# Tuning a nanobody against a glyoxalase-like domain protein

The target is a glyoxalase-like domain protein from Planctomycetales: MPQTNPAIQELVPLLYVEDASRSTEFYCDQLGFEMKLKWEPEGNLAWCRLERGNAALMLQLACPDEDGTAAERCKGVGFFFLCDDAQAVYEELSSRGLTLEPPQVAFYGMNQLFMKDPDGYQLCFQNQVELAVE

The starting nanobody, numbered sequentially rather than by an antibody scheme, is: QVQLQESGGGLVQPGGSLRLSCAASGFISSITNEYWVRQAPEKGLEWVSTIILKSGKAYYKDSVKGRFTVSRDNAKNTLYLQMNSLKPEDAAQYYCAALVKIGKRQIAYRGQGTQVTVSS

Folding the sequences together gives this model.
């Protein structure tokens, strides 16, 4: 049914990064995201949209004079990706050569795979788990 | 149902050793991962180590690497944590936990815990 108000359809974060090639290698080659859109003024990647399943994010090459340091940009934010099976994601990413700690069960009902991207942005792939009653 | 029973906690001096055990019983054939986690007073649960049953690979929190060893006796369905060179910061209630996968369902079980105290 059409909505009576304009729909807000999705949230897509924009991450400022120090090295667009390094970040696209991480998200695309290692994490399996696909580059759907890009902008390359004068032949240099300045911005892109990456997708995997229903998840999307954008990367933009940071300007040192205006966008702060990598450490400053990644503070106060974490990106949580809901998935079917964090253990399966762990096995996939490990087989591609990533060195990761295995997922850990948080006893509020999530199995969580934590990692950081090359700029220090915190990422978590998680799925809900049932907690057994003793 | 899976039941987990920890044992082996106690009082030890700094630099000492303890071995914790976790006996698993019930519907254990679907366990995929087993874990040691710990909780010090007024702190959250902290991951210590994981063993993946399919591969036998073991993983450790950096602060315990080289001092703690997780292992499993498959005939007894018992998970062990050998803790050497214990430090005051290792004092905690230690829990074993298991992740069970049945089809698309994932179920986490946790035992009652065993207390490790490190003091002079």
């Amino acid at each position: 049914m059409p909505q009576t108000n304009p729909a807000i359809q999705e949230l897509v974060p924009l991450l400022y990064v120090e090295d667009a090639s390094r970040s696209t290698e991480f998200y695309c080659d290692q994490l399996g995201f696909e580059m759907k859109l890009k902008w390359e003024p004068e032949g240099n990647l300045a911005w892109c949209r990456l997708e995997r399943g229903n998840a999307a994010l954008m990367l933009q090459l940071a300007c040192p004079d205006e966008d702060g340091t990598a450490a400053e940009r990644c503070k106060g934010v974490g990106f949580f990706f809901l998935c079917d099976d964090a253990q399966a994601v762990y096995e996939e990413l490990s087989s591609r050569g990533l060195t990761l700690e295995p997922p850990q069960v948080a006893f509020y009902g999530m199995n969580q795979l934590f990692m950081k991207d090359p700029d220090g942005y915190q990422l978590c792939f998680q799925n809900q788990v049932e907690l057994a009653v003793e | 149902q899976v039941q987990l029973q920890e044992s082996g906690g106690g009082l030890v001096q700094p630099g000492g050793s303890l071995r914790l055990s976790c006996a698993a019983s019930g519907f254990i054939s679907s366990i995929t991962n087993e874990y040691w986690v710990r909780q010090a007073p007024e702190k959250g649960l902290e991951w210590v180590s994981t063993i993946i049953l399919k591969s036998g690979k073991a993983y450790y929190k950096d602060s315990v690497k080289g001092r703690f060893t997780v292992s499993r006796d498959n005939a007894k369905n018992t998970l062990y944590l050998q803790m050497n060179s214990l430090k005051p910061e290792d004092a905690a209630q230690y829990y074993c936990a298991a992740l069970v996968k049945i089809g698309k369902r994932q179920i986490a079980y946790r035992g009652q815990g065993t207390q490790v105290t490190v003091s002079s």

All structures and binding outcomes here are computed predictions, with no experiment behind them.

## The CDR3 stretch and the CDR2 face

The first variant changes the binder by p.Ala58Thr + p.Gln106Ser, and predicted binding weakens. Gln106, in CDR3, hydrogen-bonds to target Asp85 and Asn127, rests against target Val129 and pairs its backbone with that of target Glu130. Ala58, in CDR2, has no lasting contact. Serine may be too short to do the glutamine's job, but the variant cannot be placed reliably on the target, so its contacts are unknown. The starting design remains the running best.

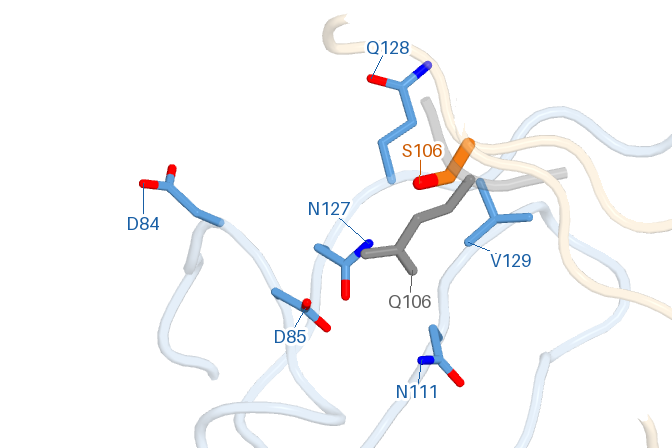
Binder p.Gln106Ser near target Asp85, Asn127 and Val129, with the old side chain gray, the new one orange and target residues blue. These views use one predicted model apiece and draw its polar contacts as dashes; a bond that most other predictions lack is treated as absent in the text.

With p.Tyr59Trp + p.Lys101Tyr in place, the target is predicted to be engaged about as well as by the running best. Tyr59 hydrogen-bonds to target Tyr90, whereas tryptophan bonds to the backbone of target Leu100 and lies against target Glu101. Both rings cover target Pro102. Tyr101 replaces the lysine's salt bridge to target Asp85 with a hydrogen bond and packing. Meanwhile, binder Gln106 switches from that aspartate to the backbone of target Asp84, and binder Leu45 and Ala108 leave target Phe107. The trades seem to balance, and neither change is kept.

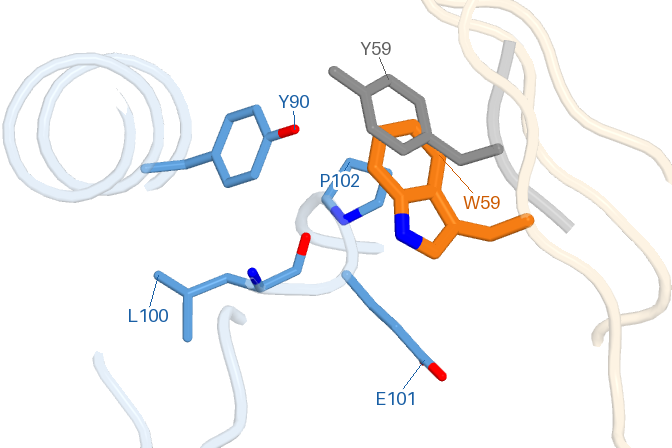
Binder p.Tyr59Trp beside target Tyr90, Leu100, Glu101 and Pro102.

The combination p.Leu99Phe + p.Lys101Asn + p.Ile107Lys appears highly detrimental to modelled binding. In the running best, Leu99 grazes target Val105, Asn111 and Val129, Lys101 pairs with target Asp85, and Ile107 lies against target Glu130 and Ala132. No dependable arrangement emerges for the variant. Crowding by the ring, the lost salt bridge and a charge at a packing position are all possible causes.

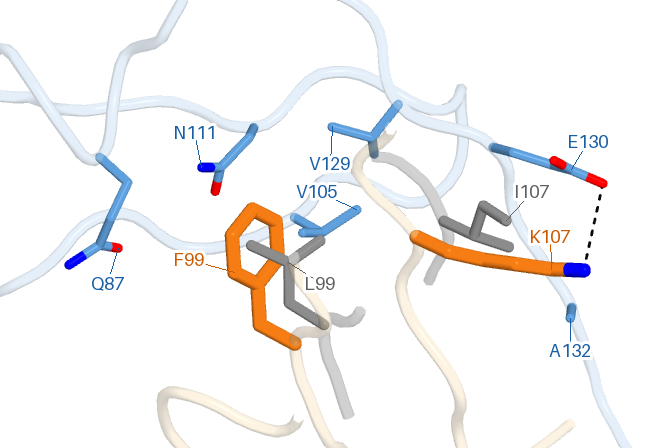
Binder p.Leu99Phe + p.Ile107Lys among target Val105, Asn111, Val129, Glu130 and Ala132.

## Around target Gln87, Tyr90 and Val105

For this binder, p.Thr32Val + p.Ile52Leu helps predicted binding. Thr32, in CDR1, has no steady partner, while the similarly sized but nonpolar valine settles against target Gln87. Ile52 only brushes target Gln87 and Tyr90, but leucine, which branches farther from the backbone, fits against target Tyr90 and Pro102. Better nonpolar packing probably explains the gain, though the credit cannot be divided. It comes even as binder Leu45, Ala108 and Arg110 lose contact with target Phe107. Both changes enter the running best.

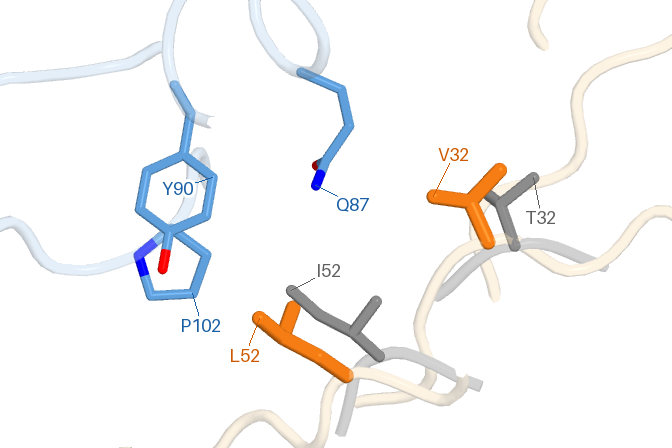
Binder p.Thr32Val + p.Ile52Leu with target Gln87, Tyr90 and Pro102.

If p.Leu99His + p.Ala108Phe is introduced, binding is expected to stay about the same. Histidine, like Leu99, only skims the target. Phe108 retains the alanine's packing against target Val105 and its backbone hydrogen bonds to target Glu130 and Ala132, and it also reaches target Leu131. Binder Trp47 loses target Glu101. There seems to be room for a ring at 108, but the pair brings no net benefit and is dropped.

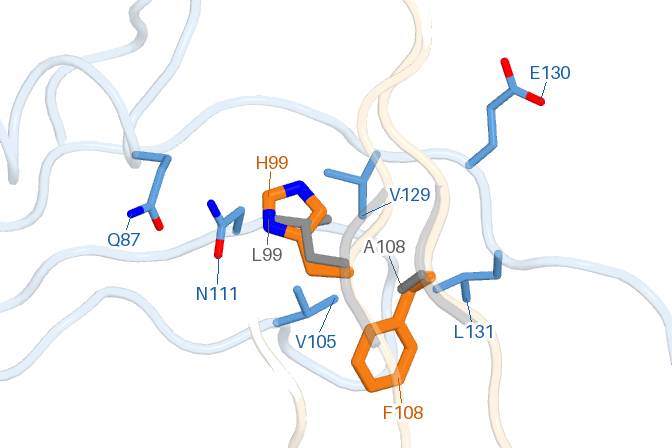
Binder p.Leu99His + p.Ala108Phe near target Gln87, Val105, Val129 and Leu131.

Changing the binder by p.Tyr59Phe + p.Arg105Lys has no net effect on predicted binding. Phenylalanine gives up the hydrogen bond to target Tyr90 but still covers target Glu101 and Pro102, which suggests that the hydroxyl is dispensable. Lysine preserves the arginine's positive charge and its salt bridge to target Glu130. The running best is unchanged.

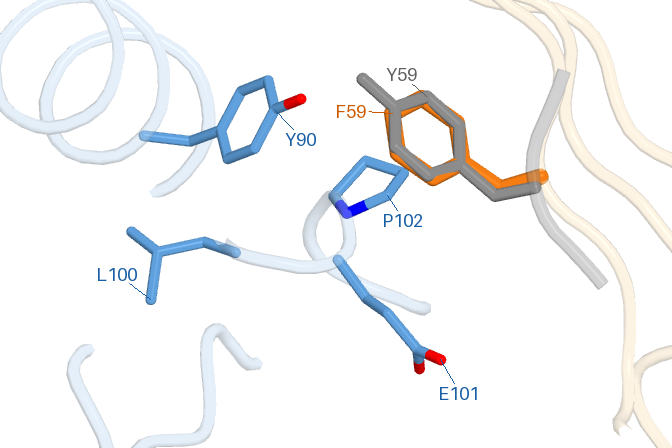
Binder p.Tyr59Phe next to target Tyr90, Glu101 and Pro102.

With p.Asn33Tyr + p.Tyr59Phe in place, the modelled binder engages the target better than the running best does. Asn33 hydrogen-bonds to Gln87 on a target helix, while the longer tyrosine bonds instead to target Asn111 and the backbone of target Pro103. Phe59 stays on target Pro102 without the bond to target Tyr90, and both it and binder Trp47 come off target Glu101. Binder Leu99 now packs against target Val129. The extra reach at 33 is a plausible explanation, although neither change is tested alone. Both are carried forward.

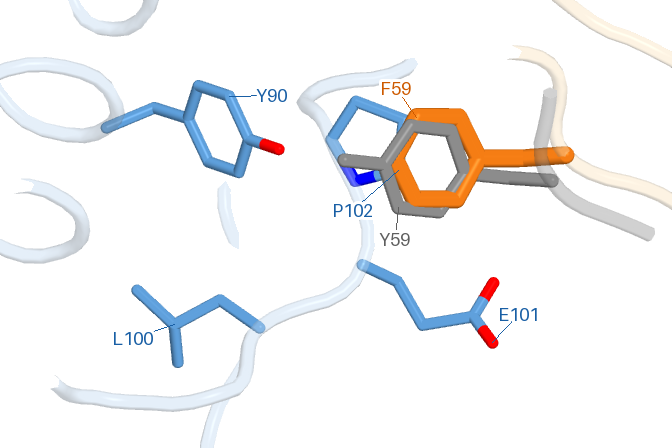
Binder p.Tyr59Phe with target Tyr90, Leu100, Glu101 and Pro102.

The pair p.Val32Leu + p.Leu99Asn appears severely detrimental to predicted binding. Val32 sits against target Gln87, and Leu99 against target Val129. Leucine may be too bulky for the first site, and asparagine too polar for the second. The variant's placement is too uncertain to check either idea, and it is discarded.

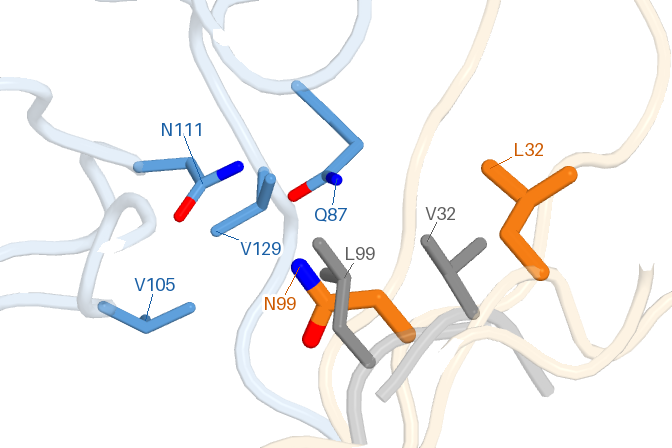
Binder p.Val32Leu + p.Leu99Asn near target Gln87, Val105, Asn111 and Val129.

## Target Asp85 and the segment from Asn127 to Ala132

For this binder, p.Arg105His + p.Gln106Thr hinders computed binding. Histidine, shorter than arginine and mostly uncharged, reduces the salt bridge with target Glu130 to a glancing contact. Thr106 keeps the backbone pairing with that glutamate and the packing against target Val129, but loses the glutamine's hydrogen bonds to target Asp85 and Asn127. The missing polar contacts probably account for the decline, and neither change is kept.

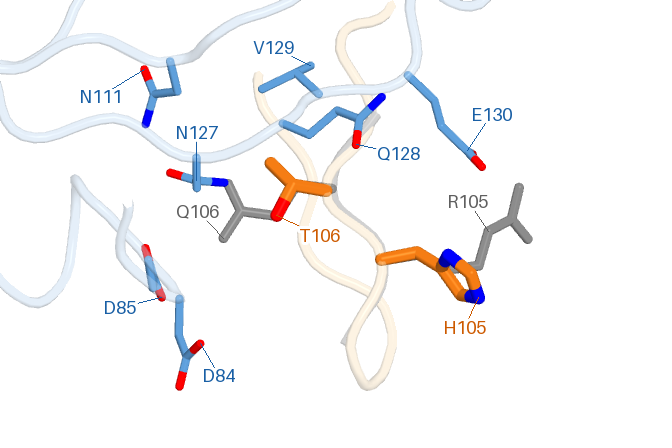
Binder p.Arg105His + p.Gln106Thr beside target Asp85, Asn127, Val129 and Glu130.

If p.Phe59Trp + p.Arg105Lys + p.Ile107His is introduced, binding is expected to weaken sharply. Tryptophan extends the packing from target Pro102 to target Tyr90 and Glu101, and binder Tyr33 gains a hydrogen bond to the backbone of target Val105. In CDR3, however, Lys105 fails to hold target Glu130 this time. His107 touches that glutamate but loses the isoleucine's contact with target Ala132. The CDR3 losses may outweigh the gains elsewhere, and the running best stands.

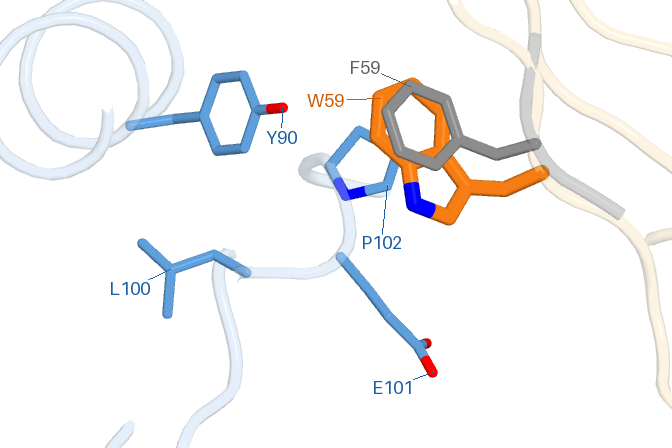
Binder p.Phe59Trp alongside target Tyr90, Glu101 and Pro102.

The binder is next changed by p.Phe59Tyr + p.Gln106Ser, and the predicted result is impaired binding. Tyrosine restores the hydrogen bond to target Tyr90. Serine keeps the glutamine's links to target Asn127, Val129 and Glu130, but not the bond to target Asp85. Elsewhere, binder Lys101 adds packing on that aspartate and binder Thr50 leaves target Pro102. Tyrosine and phenylalanine look interchangeable at 59 in an earlier variant, so the shorter reach at 106 is a reasonable but unproven suspect. The pair is dropped.

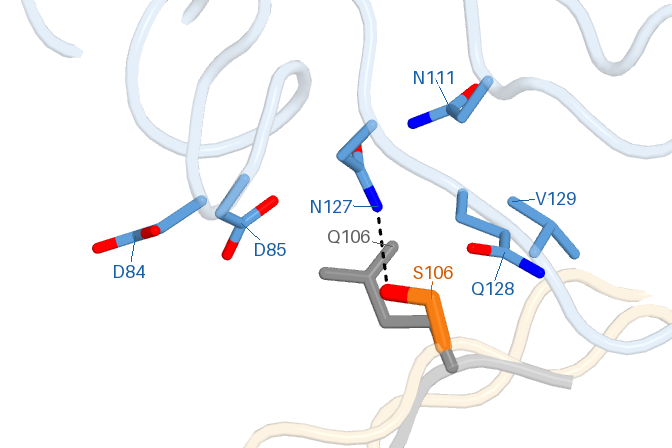
Binder p.Gln106Ser with target Asp84, Asp85, Asn127 and Val129.

With p.Tyr33Gln + p.Ala108His in place, predicted engagement is worse than for the running best. Glutamine still bonds to the backbone of target Pro103 but misses target Asn111. His108 keeps the alanine's contacts and adds target Leu131, much as phenylalanine does. Binder Tyr35 loses target Val105, while binder Trp47 regains target Glu101. A looser fit of CDR1 could explain the result, though a cost from the histidine cannot be excluded.

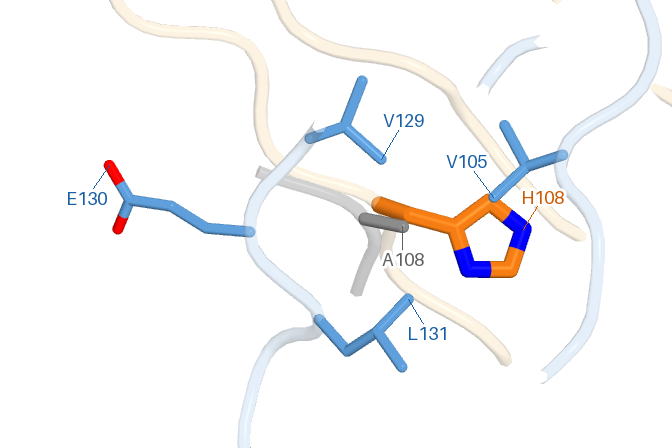
Binder p.Ala108His near target Val105, Val129, Glu130 and Leu131.

The variant p.Lys101His + p.Ile107Trp appears strongly detrimental to modelled binding and is set aside. Histidine scarcely reaches target Asp85, so the lysine's salt bridge disappears. Tryptophan touches target Glu130 and Ala132 just as isoleucine does. The lost charge pair is the visible damage, and the contacts do not reveal whether the bulky ring adds to it.

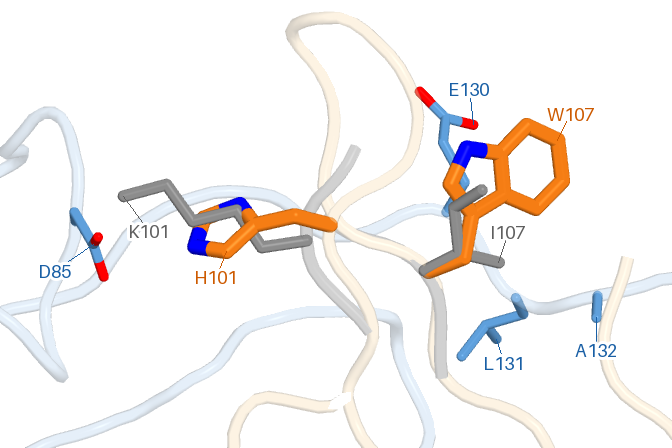
Binder p.Lys101His + p.Ile107Trp with target Asp85, Glu130, Leu131 and Ala132.

For this binder, p.Arg105Asn + p.Ile107Trp greatly hinders predicted binding. Neutral Asn105 has no stable contact to replace the salt bridge to target Glu130. Trp107 rests on that glutamate but here loses target Ala132. Every variant replacing Ile107 has fared very poorly, always alongside other changes. Its compact, β-branched side chain may support the extended shape that lets binder residues 106 and 108 pair with the target's backbone. The running best stays as it is.

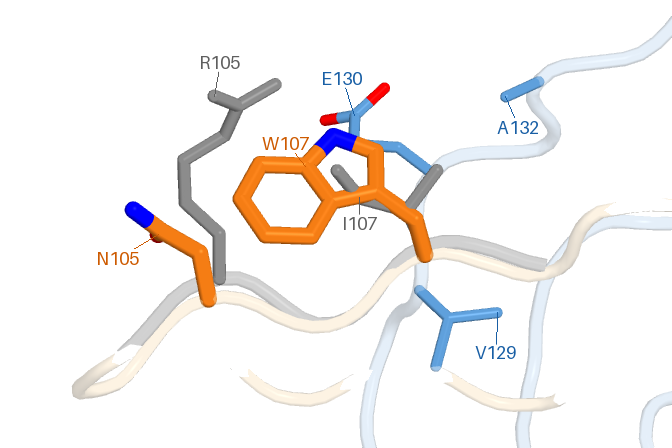
Binder p.Arg105Asn + p.Ile107Trp beside target Val129, Glu130 and Ala132.

## The aromatic contacts and the rim of CDR1 and CDR2

If p.Phe59His + p.Tyr109Leu is introduced, binding is predicted to weaken. Histidine keeps the phenylalanine's contact with target Pro102 and adds a hydrogen bond to target Tyr90. Leucine, like Tyr109, lies against target Ala132. Both new side chains offer less surface, but the contacts themselves do not explain the loss. Neither change is retained.

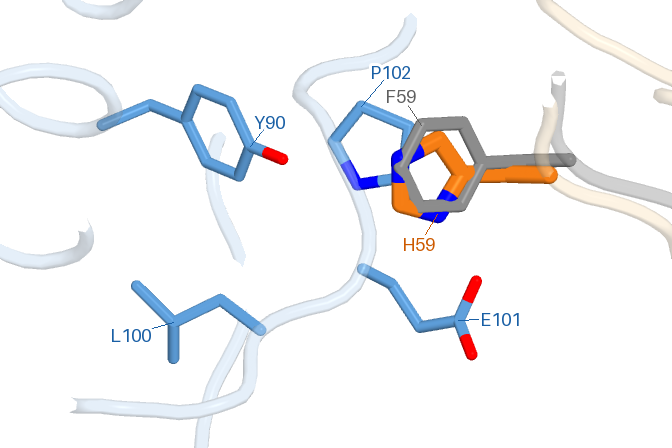
Binder p.Phe59His next to target Tyr90, Leu100, Glu101 and Pro102.

Changing the binder by p.Tyr33Phe + p.Arg105Asn leaves computed binding about where it is. Without the hydroxyl, Phe33 trades hydrogen bonds to target Pro103 and Asn111 for packing against target Gln87 and Val105, while binder Ala108 comes off that valine. Asn105 again forfeits the salt bridge to target Glu130. Unless Phe33 is compensating, that bridge matters little, which adds to the suspicion that Trp107 causes the earlier drop with Asn105. The variant is not adopted.

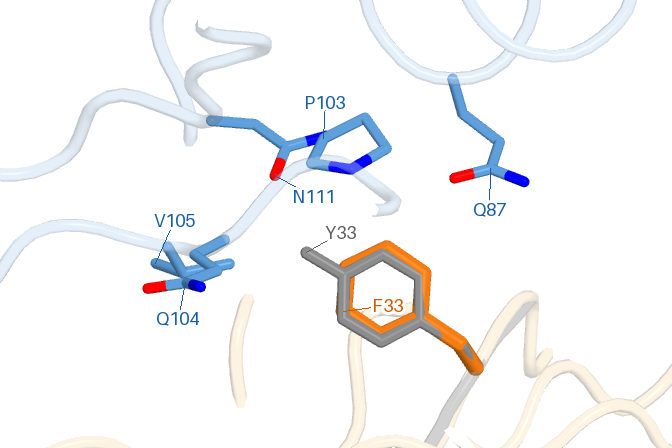
Binder p.Tyr33Phe among target Gln87, Pro103, Val105 and Asn111.

With p.Ile28Thr + p.Leu53Met + p.Ser55Asn in place, the target is predicted to be engaged better than by the running best. None of these positions contacts the target consistently, before or after. However, binder Lys54, between the two CDR2 changes, gains a salt bridge to Glu91 on a target helix, and binder Tyr33 adds a hydrogen bond to the backbone of target Val105. The changes may act indirectly by adjusting the loops, and none can be singled out. All three are kept.

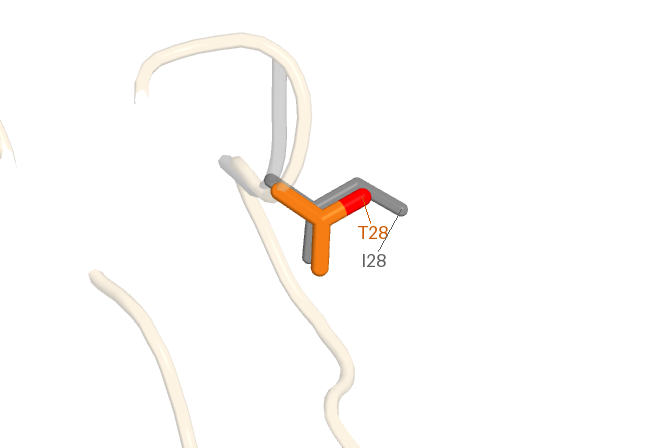
Binder p.Ile28Thr, with no target residue close enough to be drawn.

## The whole interface

The overall best design carries p.Ile28Thr + p.Thr32Val + p.Asn33Tyr + p.Ile52Leu + p.Leu53Met + p.Ser55Asn + p.Tyr59Phe. It is predicted to bind far better than the starting nanobody, through a confidently modelled interface.

Its sequence is: QVQLQESGGGLVQPGGSLRLSCAASGFTSSIVYEYWVRQAPEKGLEWVSTILMKNGKAFYKDSVKGRFTVSRDNAKNTLYLQMNSLKPEDAAQYYCAALVKIGKRQIAYRGQGTQVTVSS

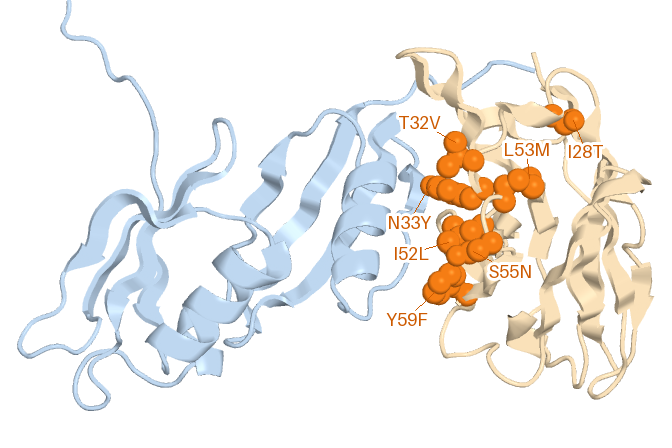
The whole final complex, with the target pale blue, the binder pale orange and side chains that differ from the start as orange spheres.

The predictions favor a CDR3 that runs alongside the target, with the backbone of binder residues 106 and 108 bonded to target Glu130 and Ala132. They favor a long polar glutamine at 106 to span target Asp85 and Asn127, and a positive lysine at 101 to pair with that aspartate. Aliphatic Leu99 and Ile107, together with Tyr109, supply the binder's packing along this stretch. The charge at binder position 105 and the size at 108 seem more negotiable.

In CDR1 and CDR2, the predictions favor snug nonpolar side chains, with Val32 against target Gln87 and Leu52 against target Tyr90. Position 59 suits an aromatic ring over target Pro102, with no evident need for a hydroxyl. Position 33 also suits a ring, either tyrosine for hydrogen bonds or phenylalanine for packing, and Lys54 complements target Glu91.

Because the changes come in groups, the cautions are inferences too. The predictions argue against shortening Gln106, putting a charged or aromatic residue in place of Ile107, replacing Lys101 with something too short to hold target Asp85, and enlarging Val32 while making Leu99 polar.